The target, molybdopterin converting factor subunit 1 from Marinomonas, presents a mixed surface: aromatic and small nonpolar side chains on strands and loops, with polar and charged groups among them. A binder has to cover the greasy parts without stranding the polar ones. Every structure and binding effect here is computed, not measured.

Target sequence: MHKLDVVFFASLRESLGKEKVTIELDKVTSIEEIKQAVASLLDNPDPLFEEGIQASIDYNFARDSSKVDPESVKEVAFFPPVTGG

Starting binder, 71 residues: MSPEERDEYREYLLQQIQMLRQMIYAVRGDVKELKRKGADPATIRRHERFLERLIIPAKEYIEELKELEAQ

Predicted starting complex, target first:
Amino acid sequence: MHKLDVVFFASLRESLGKEKVTIELDKVTSIEEIKQAVASLLDNPDPLFEEGIQASIDYNFARDSSKVDPESVKEVAFFPPVTGG
Amino acid sequence: MSPEERDEYREYLLQQIQMLRQMIYAVRGDVKELKRKGADPATIRRHERFLERLIIPAKEYIEELKELEAQ
């Protein structure tokens, strides 16, 4: 089991009401699967599943299909879609 | 590296740079807003450190792209 910090920025952080959630992973896991795991820890996870939500794996751009190896990855971040506001 | 591999690597670098710039923009907005609201200094510092951490790979990808184009 490895701990992974999942952080949220900008309007996504505000909509979710949290800036960070910590989860435990024991295997290589996709960003999509991480969203599902994080969703179970949030009161209102809907904003995390909006179209255009962006992710980073240890400060590098990642897609929903990107894989996270919990032995080497320390942090995943989610950002709101690119909008005017 | 084959021409096809070079093209794929260039597209990968461009994608990384573009997305990191958008993320940097978002975090910079957070820092600006937190400062405007008089948020806790530790929270502001945490966002500033995350911003600094995003900039490092962005610069590395830009330098890698410059080297790739100089071949």
């Amino acid at each position: 089991m490895h701990k992974l910090d999942v952080v949220f920025f900008a309007s996504l952080r505000e909509s979710l009401g949290k800036e960070k959630v910590t989860i435990e992973l024991d295997k290589v896991t996709s960003i999509e699967e991480i969203k599902q795991a994080v969703a179970s820890l949030l009161d209102n996870p809907d904003p995390l599943f909006e179209e255009g939500i962006q992710a980073s794996i240890d400060y590098n751009f990642a897609r929903d299909s990107s894989k996270v190896d919990p032995e080497s990855v320390k942090e995943v971040a989610f950002f709101p879609p690119v909008t005017g506001g | 590296m084959s021409p096809e591999e070079r093209d794929e690597y260039r597209e990968y670098l461009l994608q990384q740079i573009q997305m990191l710039r958008q993320m940097i923009y978002a975090v910079r907005g957070d820092v600006k807003e937190l400062k405007r609201k008089g948020a806790d200094p530790a929270t502001i510092r945490r966002h500033e450190r995350f911003l600094e951490r995003l900039i490092i790979p962005a610069k590395e990808y830009i330098e890698e792209l410059k080297e790739l184009e100089a071949q």

Two binder helices form the interface. The first runs past target F61, Q54, F79 and F9 to R13; the second lies along target E19, F9, Y59 and N60. Each candidate is made from, and compared with, the best design so far, called the template. Mutated positions always belong to the binder.

The first candidate changes V to T at position 27. Taken alone, it may well bind less tightly than the template, by prediction. V27 rests against target F9, and the variant cannot be placed reliably. Threonine keeps the shape but swaps a methyl for a hydroxyl, probably a poor partner for that ring.

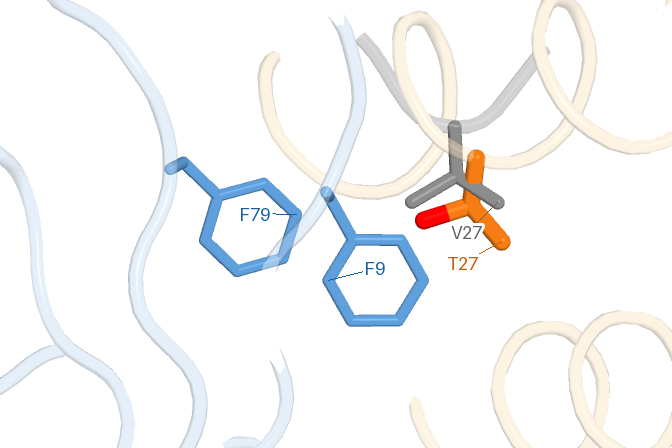
V to T at position 27 near target F9 and F79, with the old side chain gray, the new one orange and target residues blue. In every panel, a dashed line is a polar contact in that particular model; the text counts only contacts that most of the models share.

If M to F at position 19 and Q to N at position 22 are applied, predicted binding goes down. M19 lies on target Q54 and F61, while Q22 hydrogen-bonds to Q54 and touches V82. The variant's placement is uncertain; the rigid ring, the shorter amide or both could be responsible.

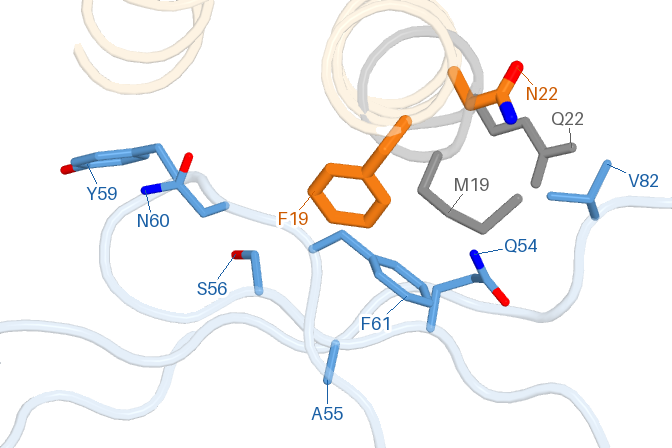
M to F at position 19 and Q to N at position 22, near target Q54, F61 and V82.

The computed effect of P to T at position 57 is favorable. Both residues contact target Y59, so contacts do not explain the gain. Replacing proline restores a backbone NH and may relax the second helix. T57 enters the template.

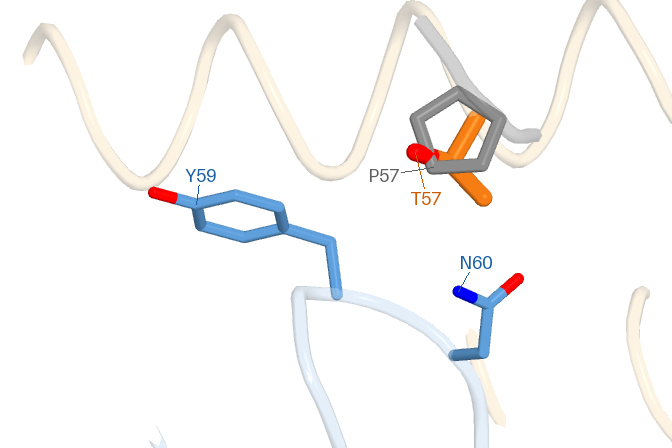
P to T at position 57, beside target Y59 and N60.

Next is F to I at position 50: strongly unfavorable for predicted binding. F50 spans target F9, Y59, E75, A77 and F79. Isoleucine reaches only F9 and Y59, and binder T57 also loses Y59. A smaller nonpolar side chain apparently cannot cover this patch.

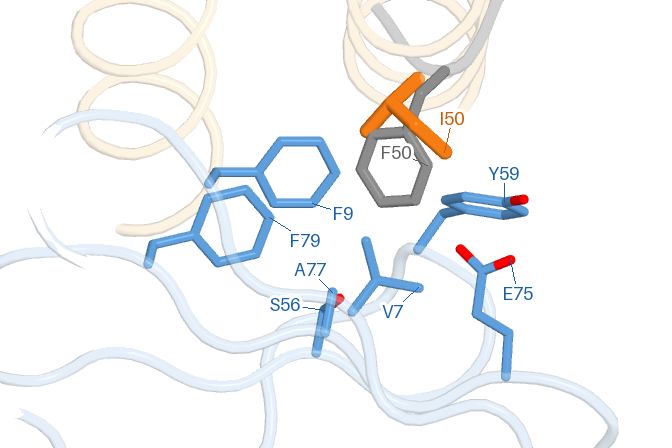
F to I at position 50, among target F9, Y59, E75, A77 and F79.

Predicted affinity after Q to R at position 16 and K to N at position 37 stands far below the template's. No dependable binding mode emerges. Q16 lies against target F61 and hydrogen-bonds to its backbone, whereas K37 has no lasting contact. Position 16 is the likelier cause, though the pair does not isolate it.

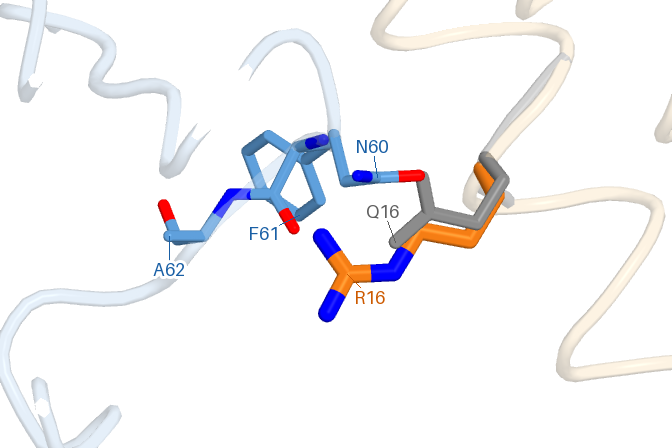
Q to R at position 16, laid onto the earlier design's pose near target N60, F61 and A62.

With L to F at position 20, the modelled interface is much worse than the template's. L20 only grazes target Y59, yet the variant has no trustworthy placement. There may be no room for a ring here.

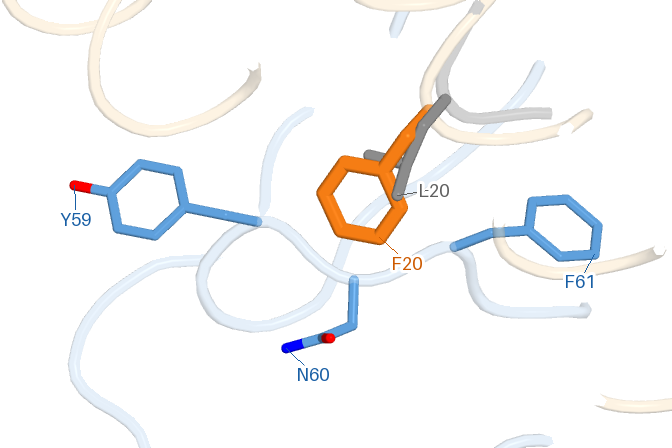
L to F at position 20, laid onto the earlier design's pose near target Y59, N60 and F61.

Taken alone, R to V at position 53 is expected to bind far less tightly than the template. R53 lies against target Y59, and the variant's position on the target is unresolved. Short, branched valine probably cannot match arginine's reach along the ring.

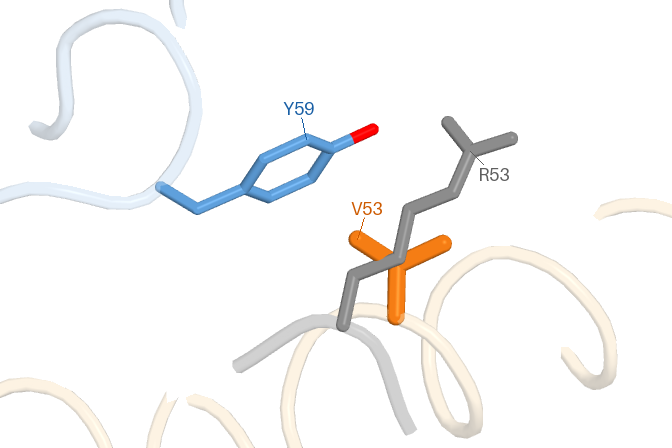
R to V at position 53, beside target Y59.

If Q to Y at position 16 and L to F at position 20 are applied, predicted binding drops sharply. No reliable complex results. F20 already does this alone, so the pair says little about tyrosine except that it offers no rescue.

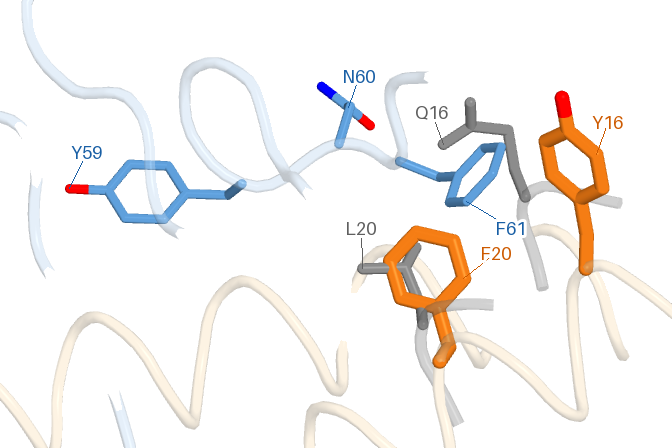
Q to Y at position 16 and L to F at position 20, near target Y59, N60 and F61.

The computed effect of L to N at position 54 is strongly detrimental. Leucine gives target Y59 a nonpolar surface, and with asparagine the docking becomes uncertain. An amide is plausibly costly to bury there.

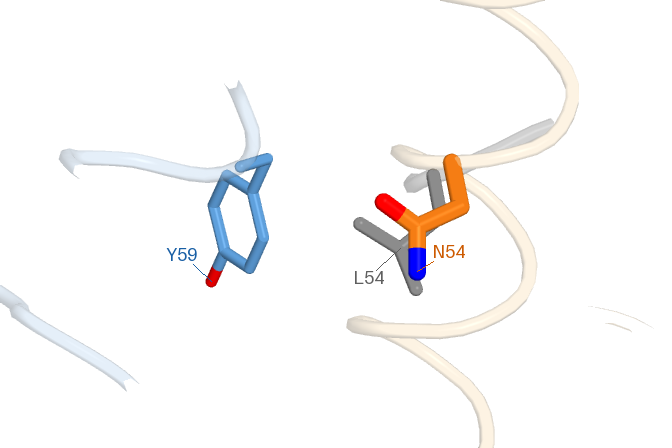
L to N at position 54, beside target Y59.

Next is L to I at position 54: roughly neutral for predicted binding. Isoleucine keeps the contact with target Y59, suggesting that nonpolar bulk matters more here than exact branching. The template retains L54.

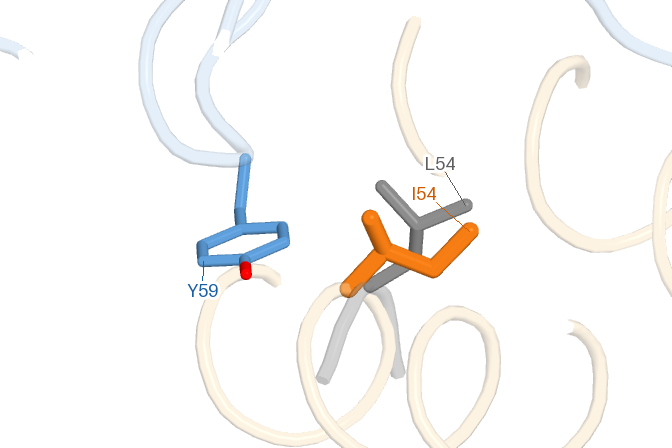
L to I at position 54, beside target Y59.

Predicted affinity after R to F at position 46 stands above the template's. The salt bridge from R46 to target E19 gives way to contact with target V7. An exposed ion pair competes with water, so covering a nonpolar strand residue may be worth more. F46 is carried forward.

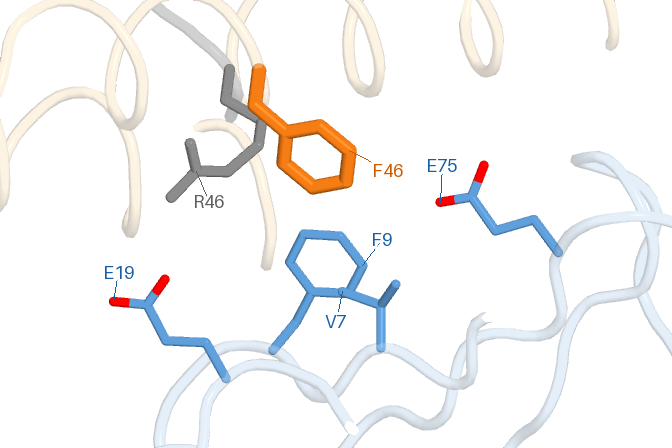
R to F at position 46, near target V7, F9 and E19.

With Q to D at position 16, the modelled interface is much worse than the template's. D16 still touches target F61 and gains a salt bridge to R63, but loses the backbone hydrogen bond. Binder T57 gains a hydrogen bond to the target Y59 backbone and contact with N60, while binder Q15 and Y61 lose their packing against F61 and N60, respectively. The new contacts seem not to repay these losses; aspartate is shorter than glutamine and lacks its amide donor.

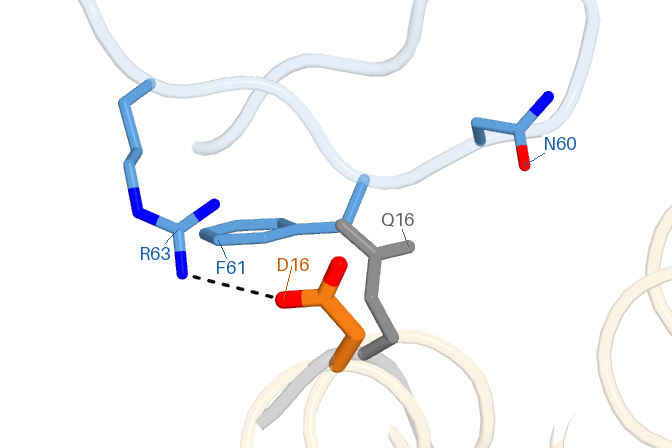
Q to D at position 16, near target N60, F61 and R63.

Taken alone, Q to W at position 15 is expected to bind far less tightly than the template. In the template, Q15 contacts target F61 and hydrogen-bonds to R63. Tryptophan merely brushes both, perhaps because it is too bulky to settle between them.

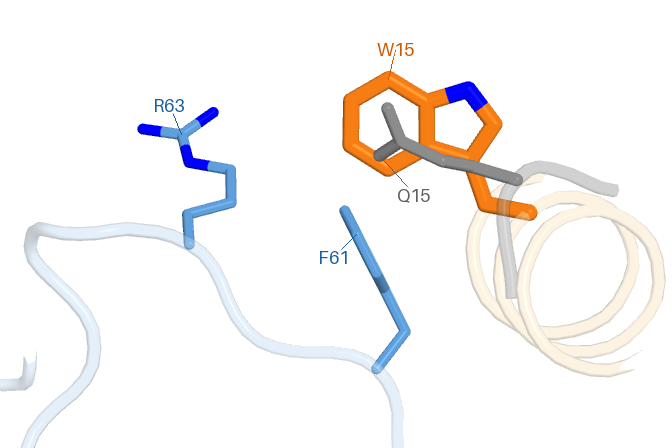
Q to W at position 15, near target F61 and R63.

If Q to L at position 15 and T to H at position 43 are applied, predicted binding goes up. L15 keeps the contact with target F61 but gives up the bond to R63. H43 lies against target E19 and hydrogen-bonds to it, where threonine scarcely reaches. Either mutation could account for the gain, and both join the template.

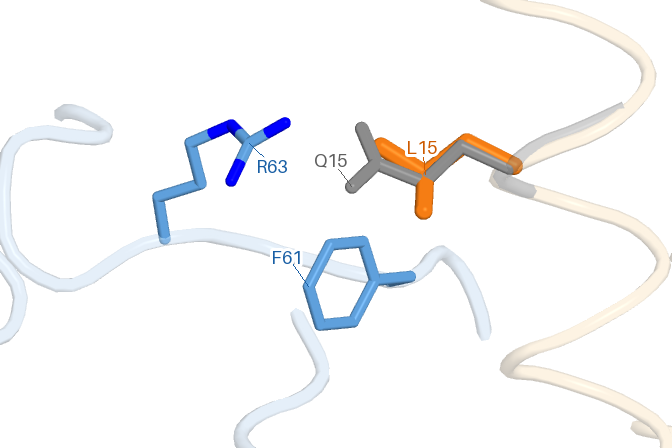
Q to L at position 15, near target F61 and R63.

The computed effect of E to R at position 60 is about neutral. Neither side chain holds a contact with the target, which probably explains why reversing the charge matters little. E60 stays in the binder.

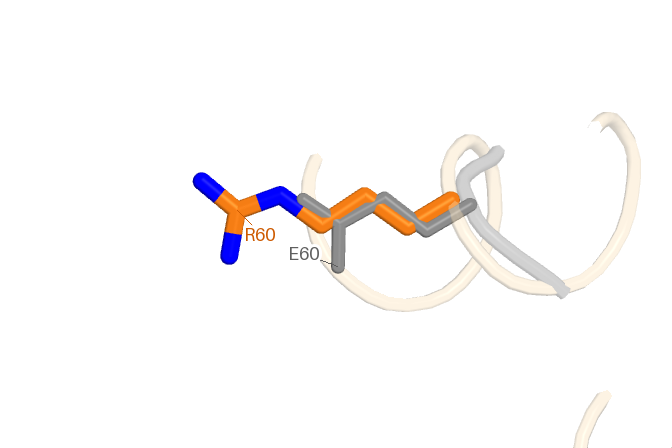
E to R at position 60, with no target residue close enough to be drawn.

Next come L to W at position 20 and F to W at position 50: strongly unfavorable for predicted binding. The variant cannot be positioned with confidence. Both mutations add bulk, one near target Y59 and one in the broad patch under F50, and the pair alone cannot separate their effects.

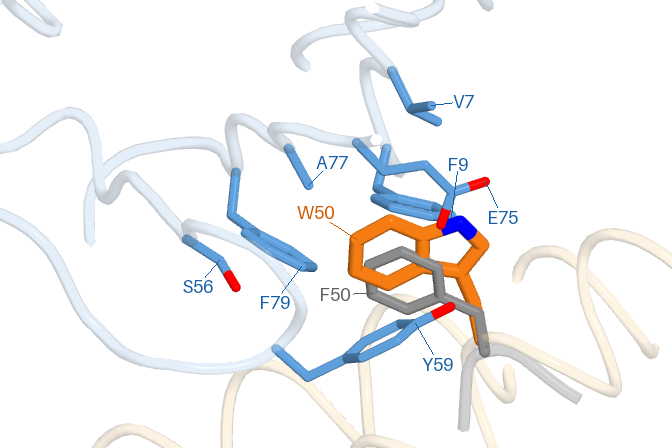
F to W at position 50, among target F9, Y59, A77 and F79.

Predicted affinity after L to W at position 20 by itself stands far below the template's. As with phenylalanine, the placement is unreliable, which fits a limit on space near target Y59. This mutation suffices to explain the preceding result, leaving W50 unjudged.

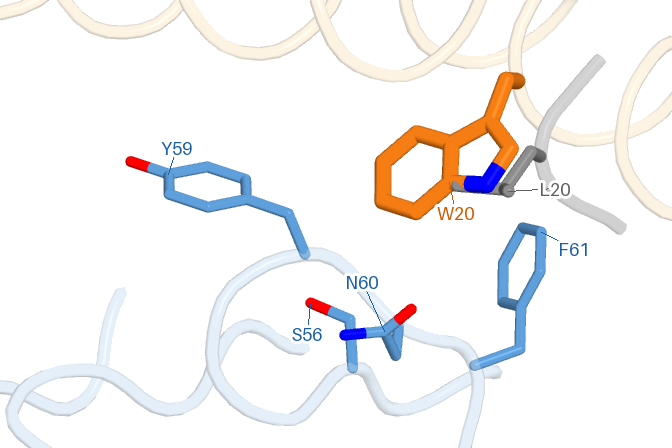
L to W at position 20, near target S56, Y59, N60 and F61.

With T to A at position 57, the modelled interface is worse than the template's. Alanine still touches target Y59, so contacts again give no explanation. It also has a backbone NH, which suggests that threonine contributes something through its side chain, beyond replacing proline.

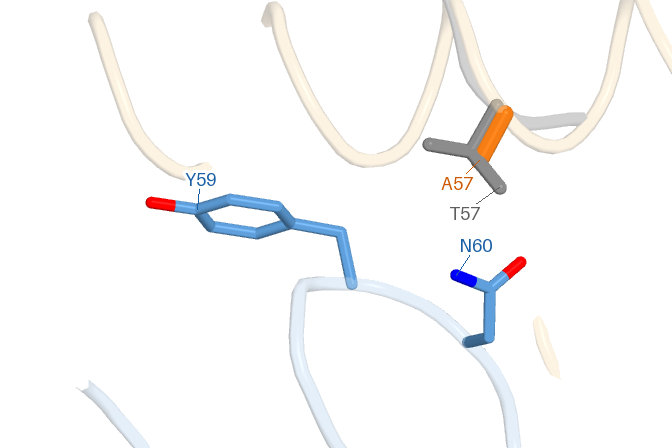
T to A at position 57, beside target Y59 and N60.

Taken together, F to K at position 50 and R to N at position 53 are expected to weaken binding greatly. No dependable complex emerges. Lysine brings charge to a largely nonpolar patch, and asparagine shortens the reach toward target Y59. Both are plausible causes, and neither is isolated.

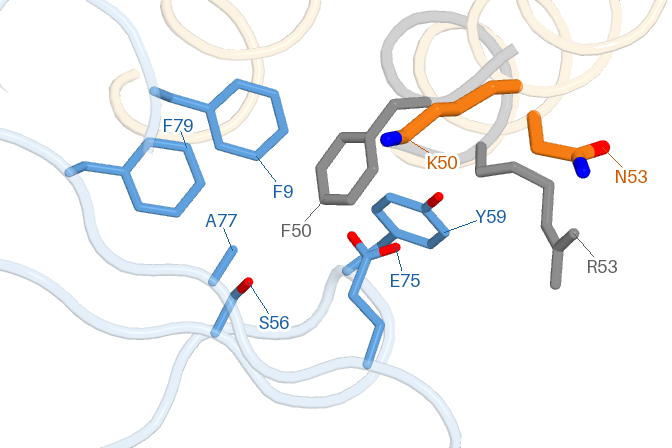
F to K at position 50 and R to N at position 53, near target F9, Y59, E75 and F79.

The best design overall carries Q to L at position 15, T to H at position 43, R to F at position 46 and P to T at position 57. It is predicted to bind far better than the start, with a confidently modelled interface.

Final binder: MSPEERDEYREYLLLQIQMLRQMIYAVRGDVKELKRKGADPAHIRFHERFLERLIITAKEYIEELKELEAQ

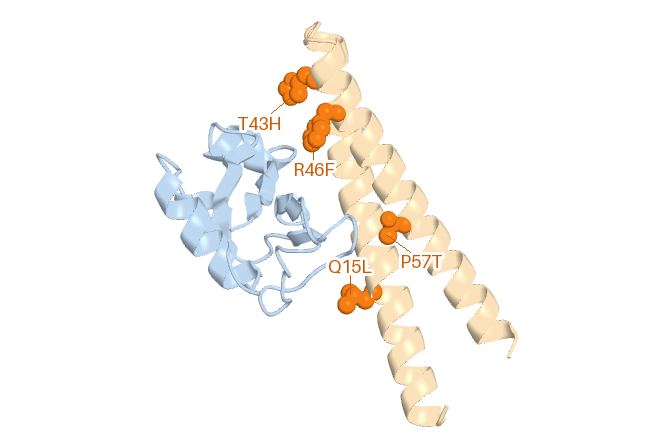
The final complex, with the target pale blue, the binder pale orange and side chains that differ from the start as orange spheres.

The predictions favor a binder that covers the target's aromatic residues with closely sized side chains. On the second helix, that means phenylalanine at 50 across target F9, Y59 and F79, and a second phenylalanine at 46 against V7. Around target Y59, they favor long arginine at 53, leucine or isoleucine at 54, and threonine at 57. On the first helix, they favor nonpolar valine at 27 against target F9 and glutamine at 16 bonded to the F61 backbone. Binder L15 on target F61 and H43 on E19 are supported as a pair, as is keeping M19 and Q22 at target Q54. Binder M23, D30, H47 and Y61 also make contacts but remain untested.

The predictions argue against aromatic rings at binder position 20, tryptophan at 15, polar replacements at 27 or 54, and shrinking 50, 53 or 57. They also caution against valuing a salt bridge for its own sake: the candidate that gains one at 16 fares much worse, while the one that trades it for nonpolar contact at 46 fares better.